Researcher: The target is a response regulator from Variovorax, with this sequence: MKTRRGPLRIVYVVDRDESVREGLGRLIDSADFEAQPCASVQEFLELAHWRQAACILLEVSALRDCDAAVRAALRSLADVLPVIALSASDNTADSDLARALGARSFFRKPVDAAALFDAIEWAVHNGNRARHS

The starting minibinder is: MEEESEEEKEKKIEALIKALKIFEKAAEKFAELFLEDIKNGDINPEEVLEKFRKFLENFEEAFKELMKEIKQ

This is the structural model for those sequences.
């Protein structure tokens, strides 16, 4: 895991459930990333600083809770800010929504830590996408 | 006559202004994500402009959907 796209890599954790945000945050911090919690997609978009963002870890219900304009804004950034989607649900609606958003990966909760770390590292490795398209 | 009250017109304007502010913020974030890479010479500026055009196209499509919801 040898990304060189910045000194400290930040993973934004967007989930309305505080205990889930805290648990994911501790997990992410243990893997040499800095977790930044957000309770909603709108809060994430309003953050002042994104310069070292490695990816966004996004609970799909947060997409259902936000305005269409907010979803559109996030979708517009998907090519430059990798999104890893999480869902507590098994139905395909959440998976379809994650795909429509352009999410890089989709996981059901509870999330396997090793698989999550692999997805984050892959997202960071491909964070320099503008060179290919 | 005004089938749409002044209050209804104000709500539509507020929704449009909110969407524009959200777009402005998304564009700002787009620029921030590439600013470091451009300064370091890691990204071809023409490729960034092409990605930005794509960003605008995606937002335009979403904005059309938003306008349909605000519309009538």
């Amino acid at each position: 895991m040898k990304t060189r796209r910045g000194p400290l890599r930040i993973v934004y954790v967007v989930d309305r459930d505080e205990s889930v945000r805290e648990g994911l945050g501790r997990l992410i911090d243990s893997a040499d990333f800095e977790a930044q919690p957000c309770a909603s997609v709108q809060e994430f978009l309003e953050l002042a600083h994104w310069r070292q963002a490695a990816c966004i870890l996004l609970e799909v219900s947060a997409l259902r809770d936000c305005d269409a304009a907010v979803r559109a804004a996030l979708r517009s950034l998907a090519d430059v800010l990798p999104v890893i989607a999480l869902s507590a649900s098994d139905n395909t609606a959440d998976s379809d929504l994650a795909r429509a958003l352009g999410a890089r990966s989709f996981f059901r909760k509870p999330v396997d830590a090793a698989a999550l770390f692999d997805a984050i590292e892959w997202a960071v490795h491909n964070g320099n996408r503008a060179r290919h398209s | 006559m005004e089938e749409e009250s002044e209050e209804e017109k104000e709500k539509k304007i507020e929704a449009l202004i909110k969407a524009l502010k959200i777009f402005e913020k998304a564009a700002e974030k787009f620029a921030e994500l590439f600013l470091e890479d451009i300064k370091n010479g890691d990204i071809n500026p023409e490729e960034v402009l092409e990605k930005f055009r794509k960003f605008l196209e995606n937002f335009e499509e979403a904005f059309k959907e938003l306008m349909k919801e605000i519309k009538q």

Modeller: Every structure and change in binding discussed here is a computed prediction, not a measurement.

Researcher: The first trial is Leu20Ile/Phe34Leu, in the binder's first helix. Leu20 has no steady contact with the target, while Phe34 rests on target Val80. What happens?

Modeller: The variant is predicted to bind more tightly and becomes the best design so far. Neither new side chain holds a contact, although binder Glu32 gains a hydrogen bond to target His49. The benefit may be indirect, and neither substitution can be credited alone.

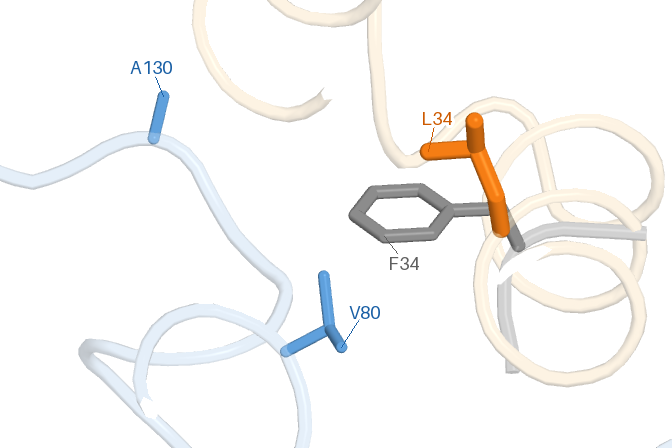
Phe34Leu is shown with the old side chain in gray, the new one in orange, and target Val80 and Ala130 in blue. The close-ups each come from a single predicted structure, whose polar contacts are dashed; the text follows the consensus of the predictions, so the two can differ.

Researcher: What about Asp42Gln, in the loop between the binder's helices? In this design, Asp42 has no lasting partner on the target.

Modeller: Predicted binding is about the same, so Asp42 stays. Glutamine finds no partner either, which probably explains why removing the charge matters little.

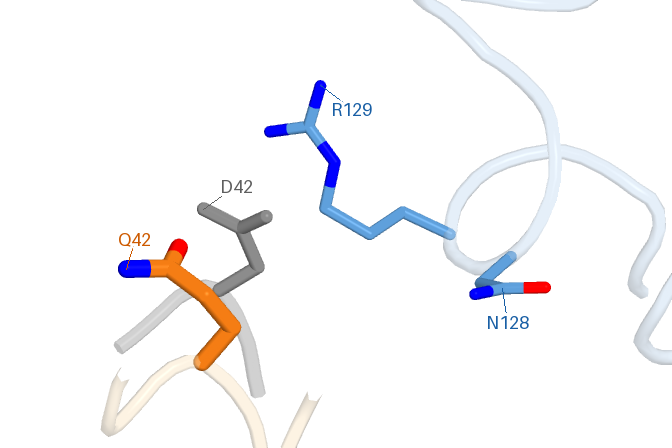
Asp42Gln is shown with target Asn128 and Arg129.

Researcher: Glu32Tyr/Asn58Glu changes both helices. Glu32 lies against target His49 and hydrogen-bonds to it, and Asn58, in the second helix, touches target Arg75 and Ser76.

Modeller: This pair is predicted to bind more weakly and is dropped. Glu58 keeps those neighbours and adds a salt bridge to Arg75, but Tyr32 lets go of His49, and binder Ala62 leaves target Ala72. The new bridge apparently cannot offset the other changes, though which substitution does the harm is unclear.

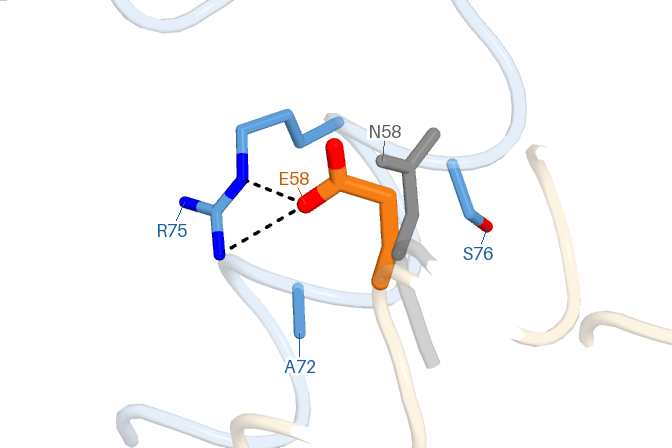
Asn58Glu is shown with target Ala72, Arg75 and Ser76, with the old binder laid onto the new pose.

Researcher: Binder Phe30, in the first helix, lies against target Leu77 and Val80. How does Phe30Thr fare?

Modeller: It is expected to bind more weakly, so Phe30 stays. Threonine reaches Val80 but not Leu77. Binder Ala26 and Glu32 also lose packing, although binder Glu36 gains a hydrogen bond to the backbone of target Gln52. A small polar side chain probably covers this hydrophobic patch less well than an aromatic ring.

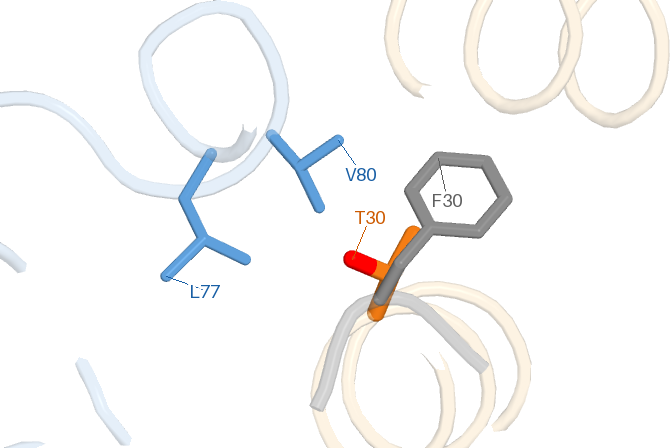
Phe30Thr is shown with target Leu77 and Val80.

Researcher: And Lys51Asn, in the second helix? The lysine touches target Val80 and hydrogen-bonds to the backbone of target Asp79.

Modeller: The prediction hardly moves, and Lys51 is retained. Asparagine still touches Val80 but loses the hydrogen bond, while binder Glu36 gains one to the backbone of target Gln52. The lysine's bond seems dispensable, or easily compensated.

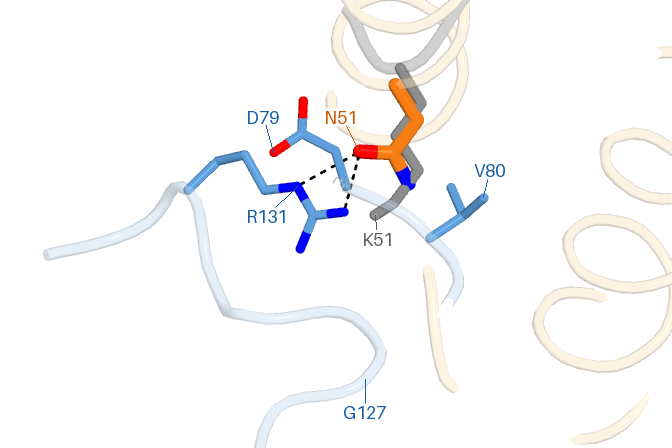
Lys51Asn is shown with target Asp79 and Val80.

Researcher: Lys51Glu/Phe55Glu/Phe59Tyr replaces that same lysine and two rings along its helix. Phe55 sits on target Ser76 and Leu77, and Phe59 just grazes Ser76.

Modeller: The variant is predicted to bind far more weakly and is discarded. It cannot be placed reliably on the target, so its contacts are unknown. Plausibly, Glu55 brings a charge against hydrophobic Leu77 and Glu51 repels target Asp79, but the substitutions are not separated.

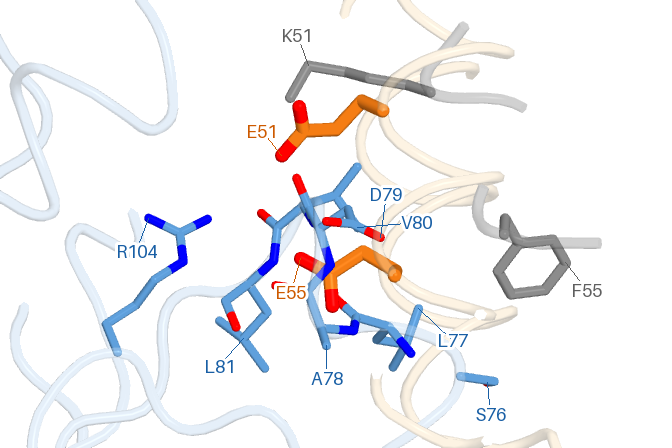
Lys51Glu/Phe55Glu is shown on the earlier design's pose, with target Ser76, Leu77, Asp79 and Val80.

Researcher: What does Ile22Gln/Ala26Leu/Ala62Arg do? In the first helix, Ile22 contacts target Ala69 and Val70, and Ala26 meets target Ala73. In the second, Ala62 meets target Ala72.

Modeller: Predicted binding is much weaker, with no dependable arrangement of the complex, and none of these is kept. All three positions face small nonpolar side chains, so added bulk or polarity could spoil a close fit at any of them.

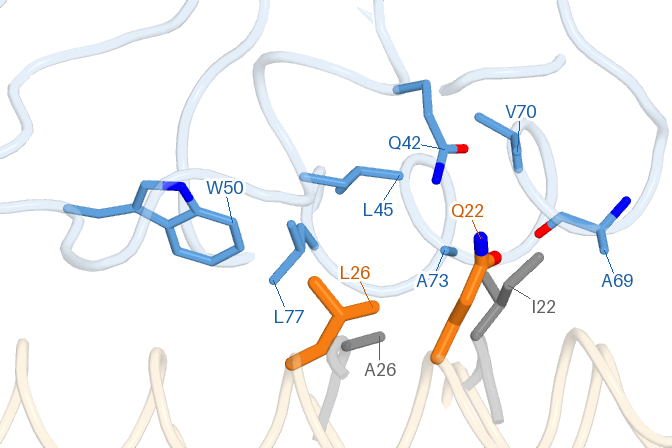
Ile22Gln/Ala26Leu is shown with target Leu45, Trp50, Ala69, Val70 and Ala73.

Researcher: Next is Ala26Ser/Glu36Asp/Asn40Glu, all in the first helix. Ala26 sits on target Ala73, Glu36 brushes target Gln52, and Asn40 has no stable contact.

Modeller: The design is predicted to bind about as tightly, so the set is not adopted. Ser26 lightly touches target Trp50 and Ala73, Asp36 forms a salt bridge with target Arg51, and Glu40 reaches target Arg5. The binder shifts, gaining second-helix contacts with target Ala69 and Ala72 while losing target His49. These changes may cancel out.

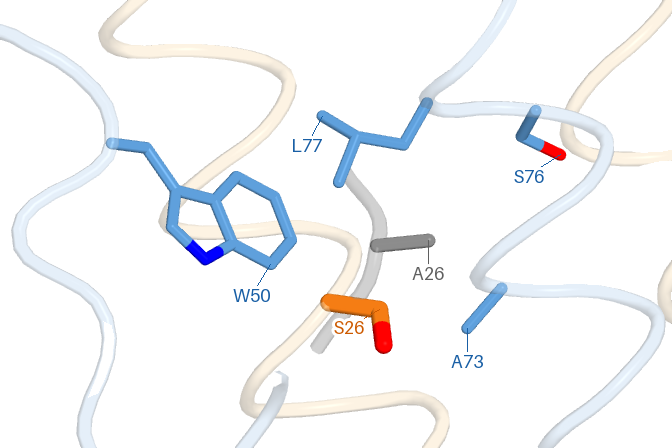
Ala26Ser is shown with target Trp50, Ala73, Ser76 and Leu77.

Researcher: How about Ala26Leu/Asn40Trp/Lys54His? Ala26 again starts on target Ala73 and Asn40 without a partner, while Lys54, in the second helix, only skims target Asp79.

Modeller: This variant is predicted to bind far more weakly and is set aside. No trustworthy pose emerges. Both variants carrying Leu26 fare badly, which suggests that leucine is too large there, although it never appears alone.

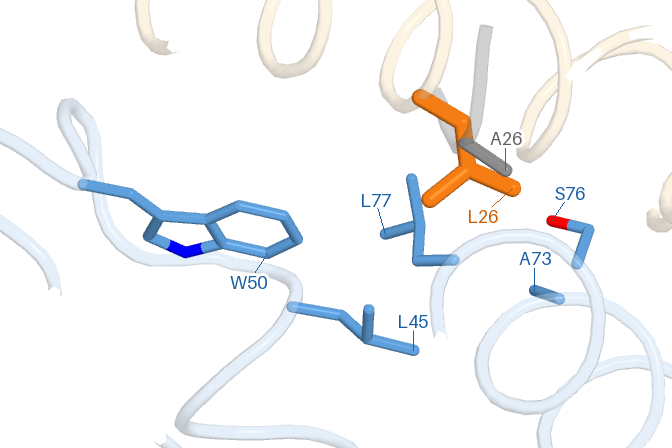
Ala26Leu is shown with target Leu45, Trp50, Ala73 and Leu77.

Researcher: Asp42Phe returns to the binder's loop, where the aspartate has no steady contact. Does a ring change anything?

Modeller: Computed binding is essentially unchanged, and Asp42 remains. Phenylalanine does settle against target Arg5 and Leu8, but these contacts may be too peripheral to matter.

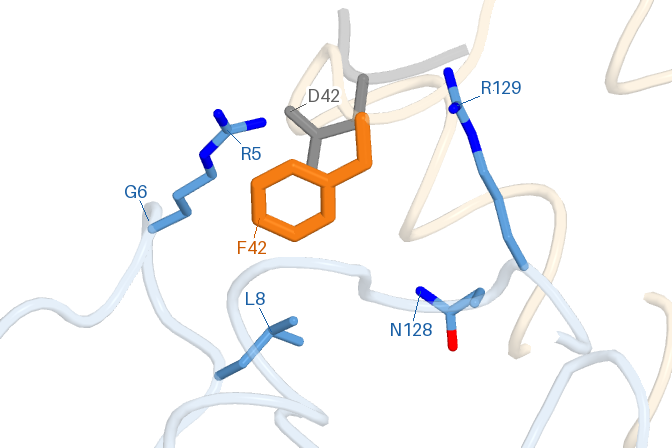
Asp42Phe is shown with target Arg5, Leu8, Asn128 and Arg129.

Researcher: What about Ala26Thr by itself, replacing the alanine that rests on target Ala73?

Modeller: It is predicted to bind more tightly and is carried forward. Thr26 touches both Ala73 and target Leu77. Binder Phe30 reaches target Ser76, and binder Asn58 hydrogen-bonds to that serine and meets target Ala72. The gain comes despite losing the links from binder Lys18 to target Asp67 and from binder Glu32 to target His49. Threonine's short branch probably fills space that alanine and serine leave open, without leucine's bulk.

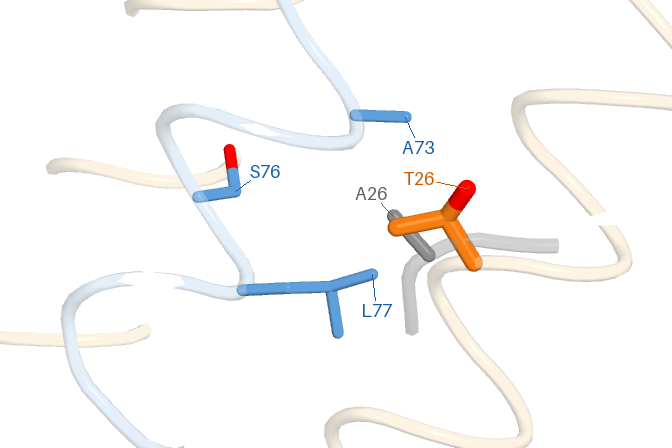
Ala26Thr is shown with target Ala73, Ser76 and Leu77.

Researcher: Lys25Ile alters the neighbouring binder residue, which makes only glancing contact with target Leu45.

Modeller: Tighter binding is predicted, making this the best design so far. Ile25 only brushes target Leu45 and Glu46, so the contacts do not really explain the gain.

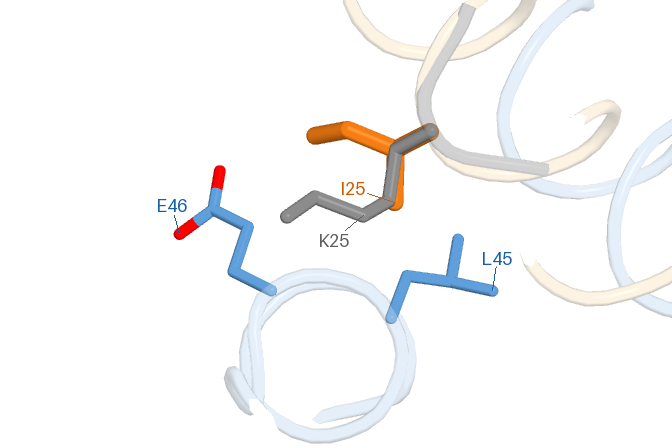
Lys25Ile is shown with target Leu45 and Glu46.

Researcher: In the second helix, binder Ala62 now lies against target Ala68. What follows from Ala62Lys?

Modeller: The design is predicted to bind much more weakly, so alanine stays. Lysine lies against target Ala72 and Arg75 instead. Binder Asn58 loses Ala72 and its hydrogen bond to target Ser76, and binder Phe30 moves from Ser76 to target Leu77. A long, charged side chain probably disturbs the close seating of this helix, which would also fit the earlier arginine variant.

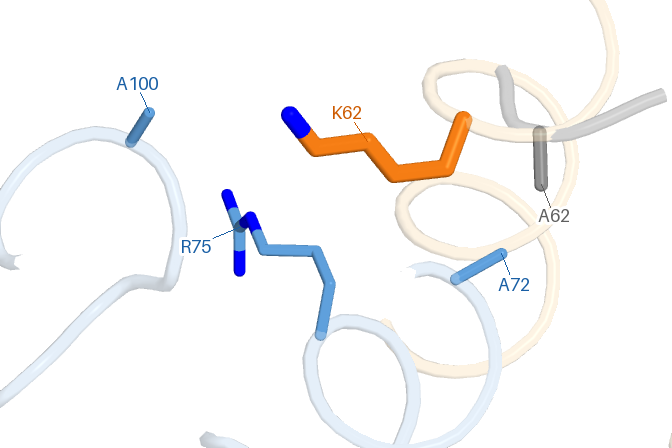
Ala62Lys is shown with target Ala72 and Arg75, with the old binder laid onto the new pose.

Researcher: And Gly41His? That glycine is in the binder's loop and has no regular contact with the target.

Modeller: There is no clear change in predicted binding, and Gly41 is kept. Histidine grazes target Arg131 and His132, probably too lightly to help, while binder Glu61 loses a salt bridge to target Arg75.

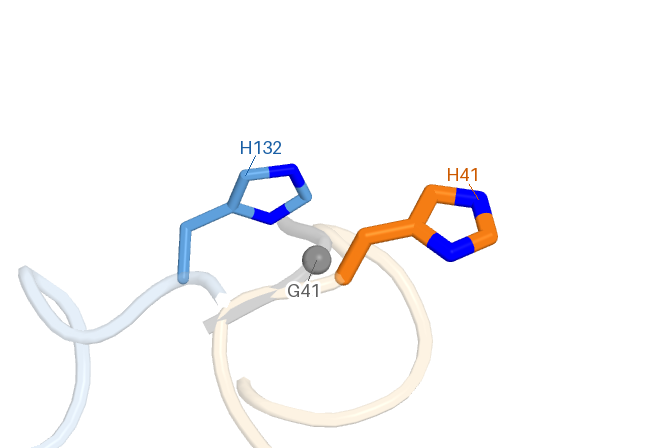
Gly41His is shown with target His132.

Researcher: Ile22Ser changes a first-helix residue that now contacts target Leu45, Ala69 and Val70. What is the result?

Modeller: It is predicted to bind far more weakly, and Ile22 stays. Serine keeps only Ala69. The likely cause is lost hydrophobic packing, consistent with the earlier variant that puts polar glutamine here.

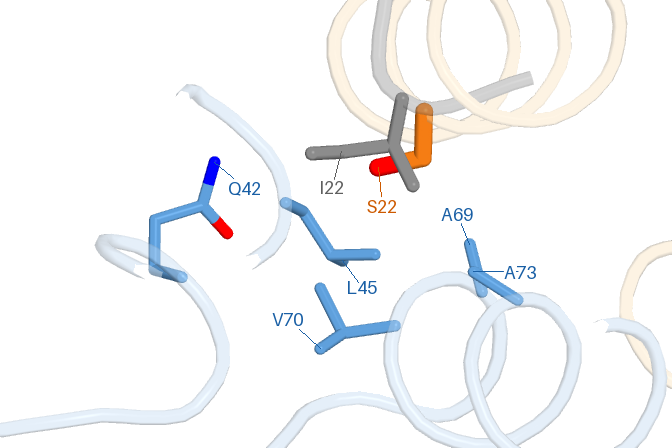
Ile22Ser is shown with target Leu45, Ala69 and Val70.

Researcher: What about Asp37Met/Lys39Glu/Lys51His? In the first helix, Asp37 skims target Asn128 and Arg129, and Lys39 has no steady partner. Lys51 hydrogen-bonds to the backbone of target Asp79.

Modeller: The variant is predicted to bind more tightly, and all three substitutions are kept. Met37 rests on target Val80, His51 lies against Asp79 and Val80, and Glu39 stays free. Binder Thr26 trades target Leu77 for Leu45 and Trp50, and binder Leu33 leaves Val80. Better cover of that nonpolar valine may help, but no substitution is tested alone.

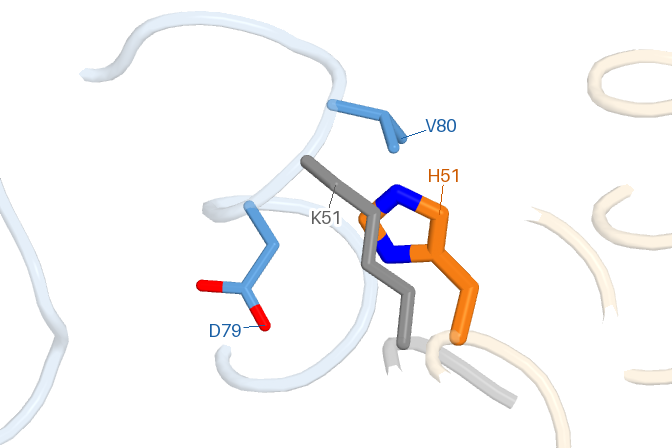
Lys51His is shown with target Asp79 and Val80.

Researcher: Glu36Asp/Asn40Asp sits near the end of the first helix. Glu36 now packs against target Arg51 and forms a salt bridge with it, while Asn40 still lacks a partner.

Modeller: Predicted binding stays level, so the pair is not taken up. Asp36 forms salt bridges with target Arg5 and Arg51, and Asp40 also pairs with Arg5. Such bridges may add little because water already solvates exposed charges well.

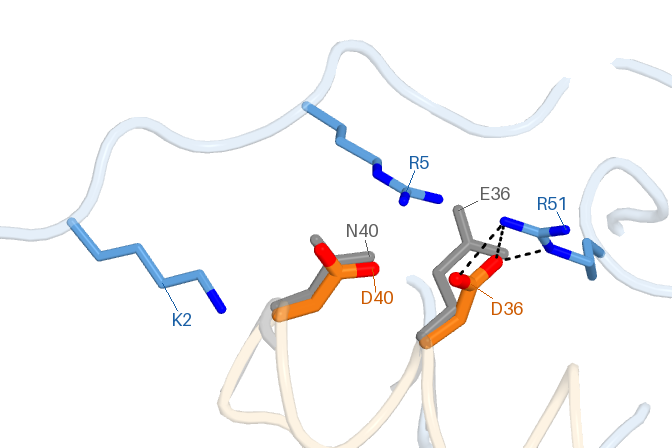
Glu36Asp/Asn40Asp is shown with target Lys2, Arg5 and Arg51.

Researcher: Which design is best overall?

Modeller: It carries Leu20Ile/Lys25Ile/Ala26Thr/Phe34Leu/Asp37Met/Lys39Glu/Lys51His. It is predicted to bind far more tightly than the starting design, and its interface is modelled with confidence. Its sequence is: MEEESEEEKEKKIEALIKAIKIFEITAEKFAELLLEMIENGDINPEEVLEHFRKFLENFEEAFKELMKEIKQ

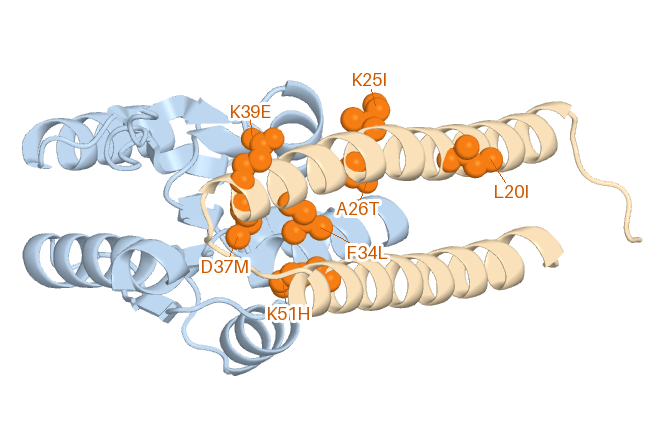
The whole final complex is shown with the target in pale blue, the binder in pale orange, and side chains that differ from the start as orange spheres.

Researcher: So what does this target want from a binder?

Modeller: The predictions favor a closely fitted, largely nonpolar face across both helices. On the first, they favor a hydrophobic residue like Ile22 against target Ala69 and Val70, a small branched one like Thr26 against target Leu45, Trp50 and Ala73, and a ring like Phe30 against target Trp50, Ser76 and Leu77. Isoleucine is preferred to lysine at binder position 25. On the second helix, position 62 is best kept small, beside target Ala68.

Binder Met37 and His51 around target Val80, and binder Phe55 and Phe59 along the target helix from Ala69 to Ser76, also look useful, though that evidence comes from combined substitutions. Polar contacts complete the modelled interface, including binder Lys29 with the target backbone, binder Asn58 with target Ser76, and salt bridges from binder Lys18, Glu36 and Lys54 to target Asp67, Arg51 and Asp79, respectively.

The predictions disfavor small polar residues at binder positions 22 and 30, a long charged one at 62 and, less certainly, leucine at 26 and acidic residues at 51 and 55. Extra loop contacts and peripheral salt bridges bring no clear predicted gain.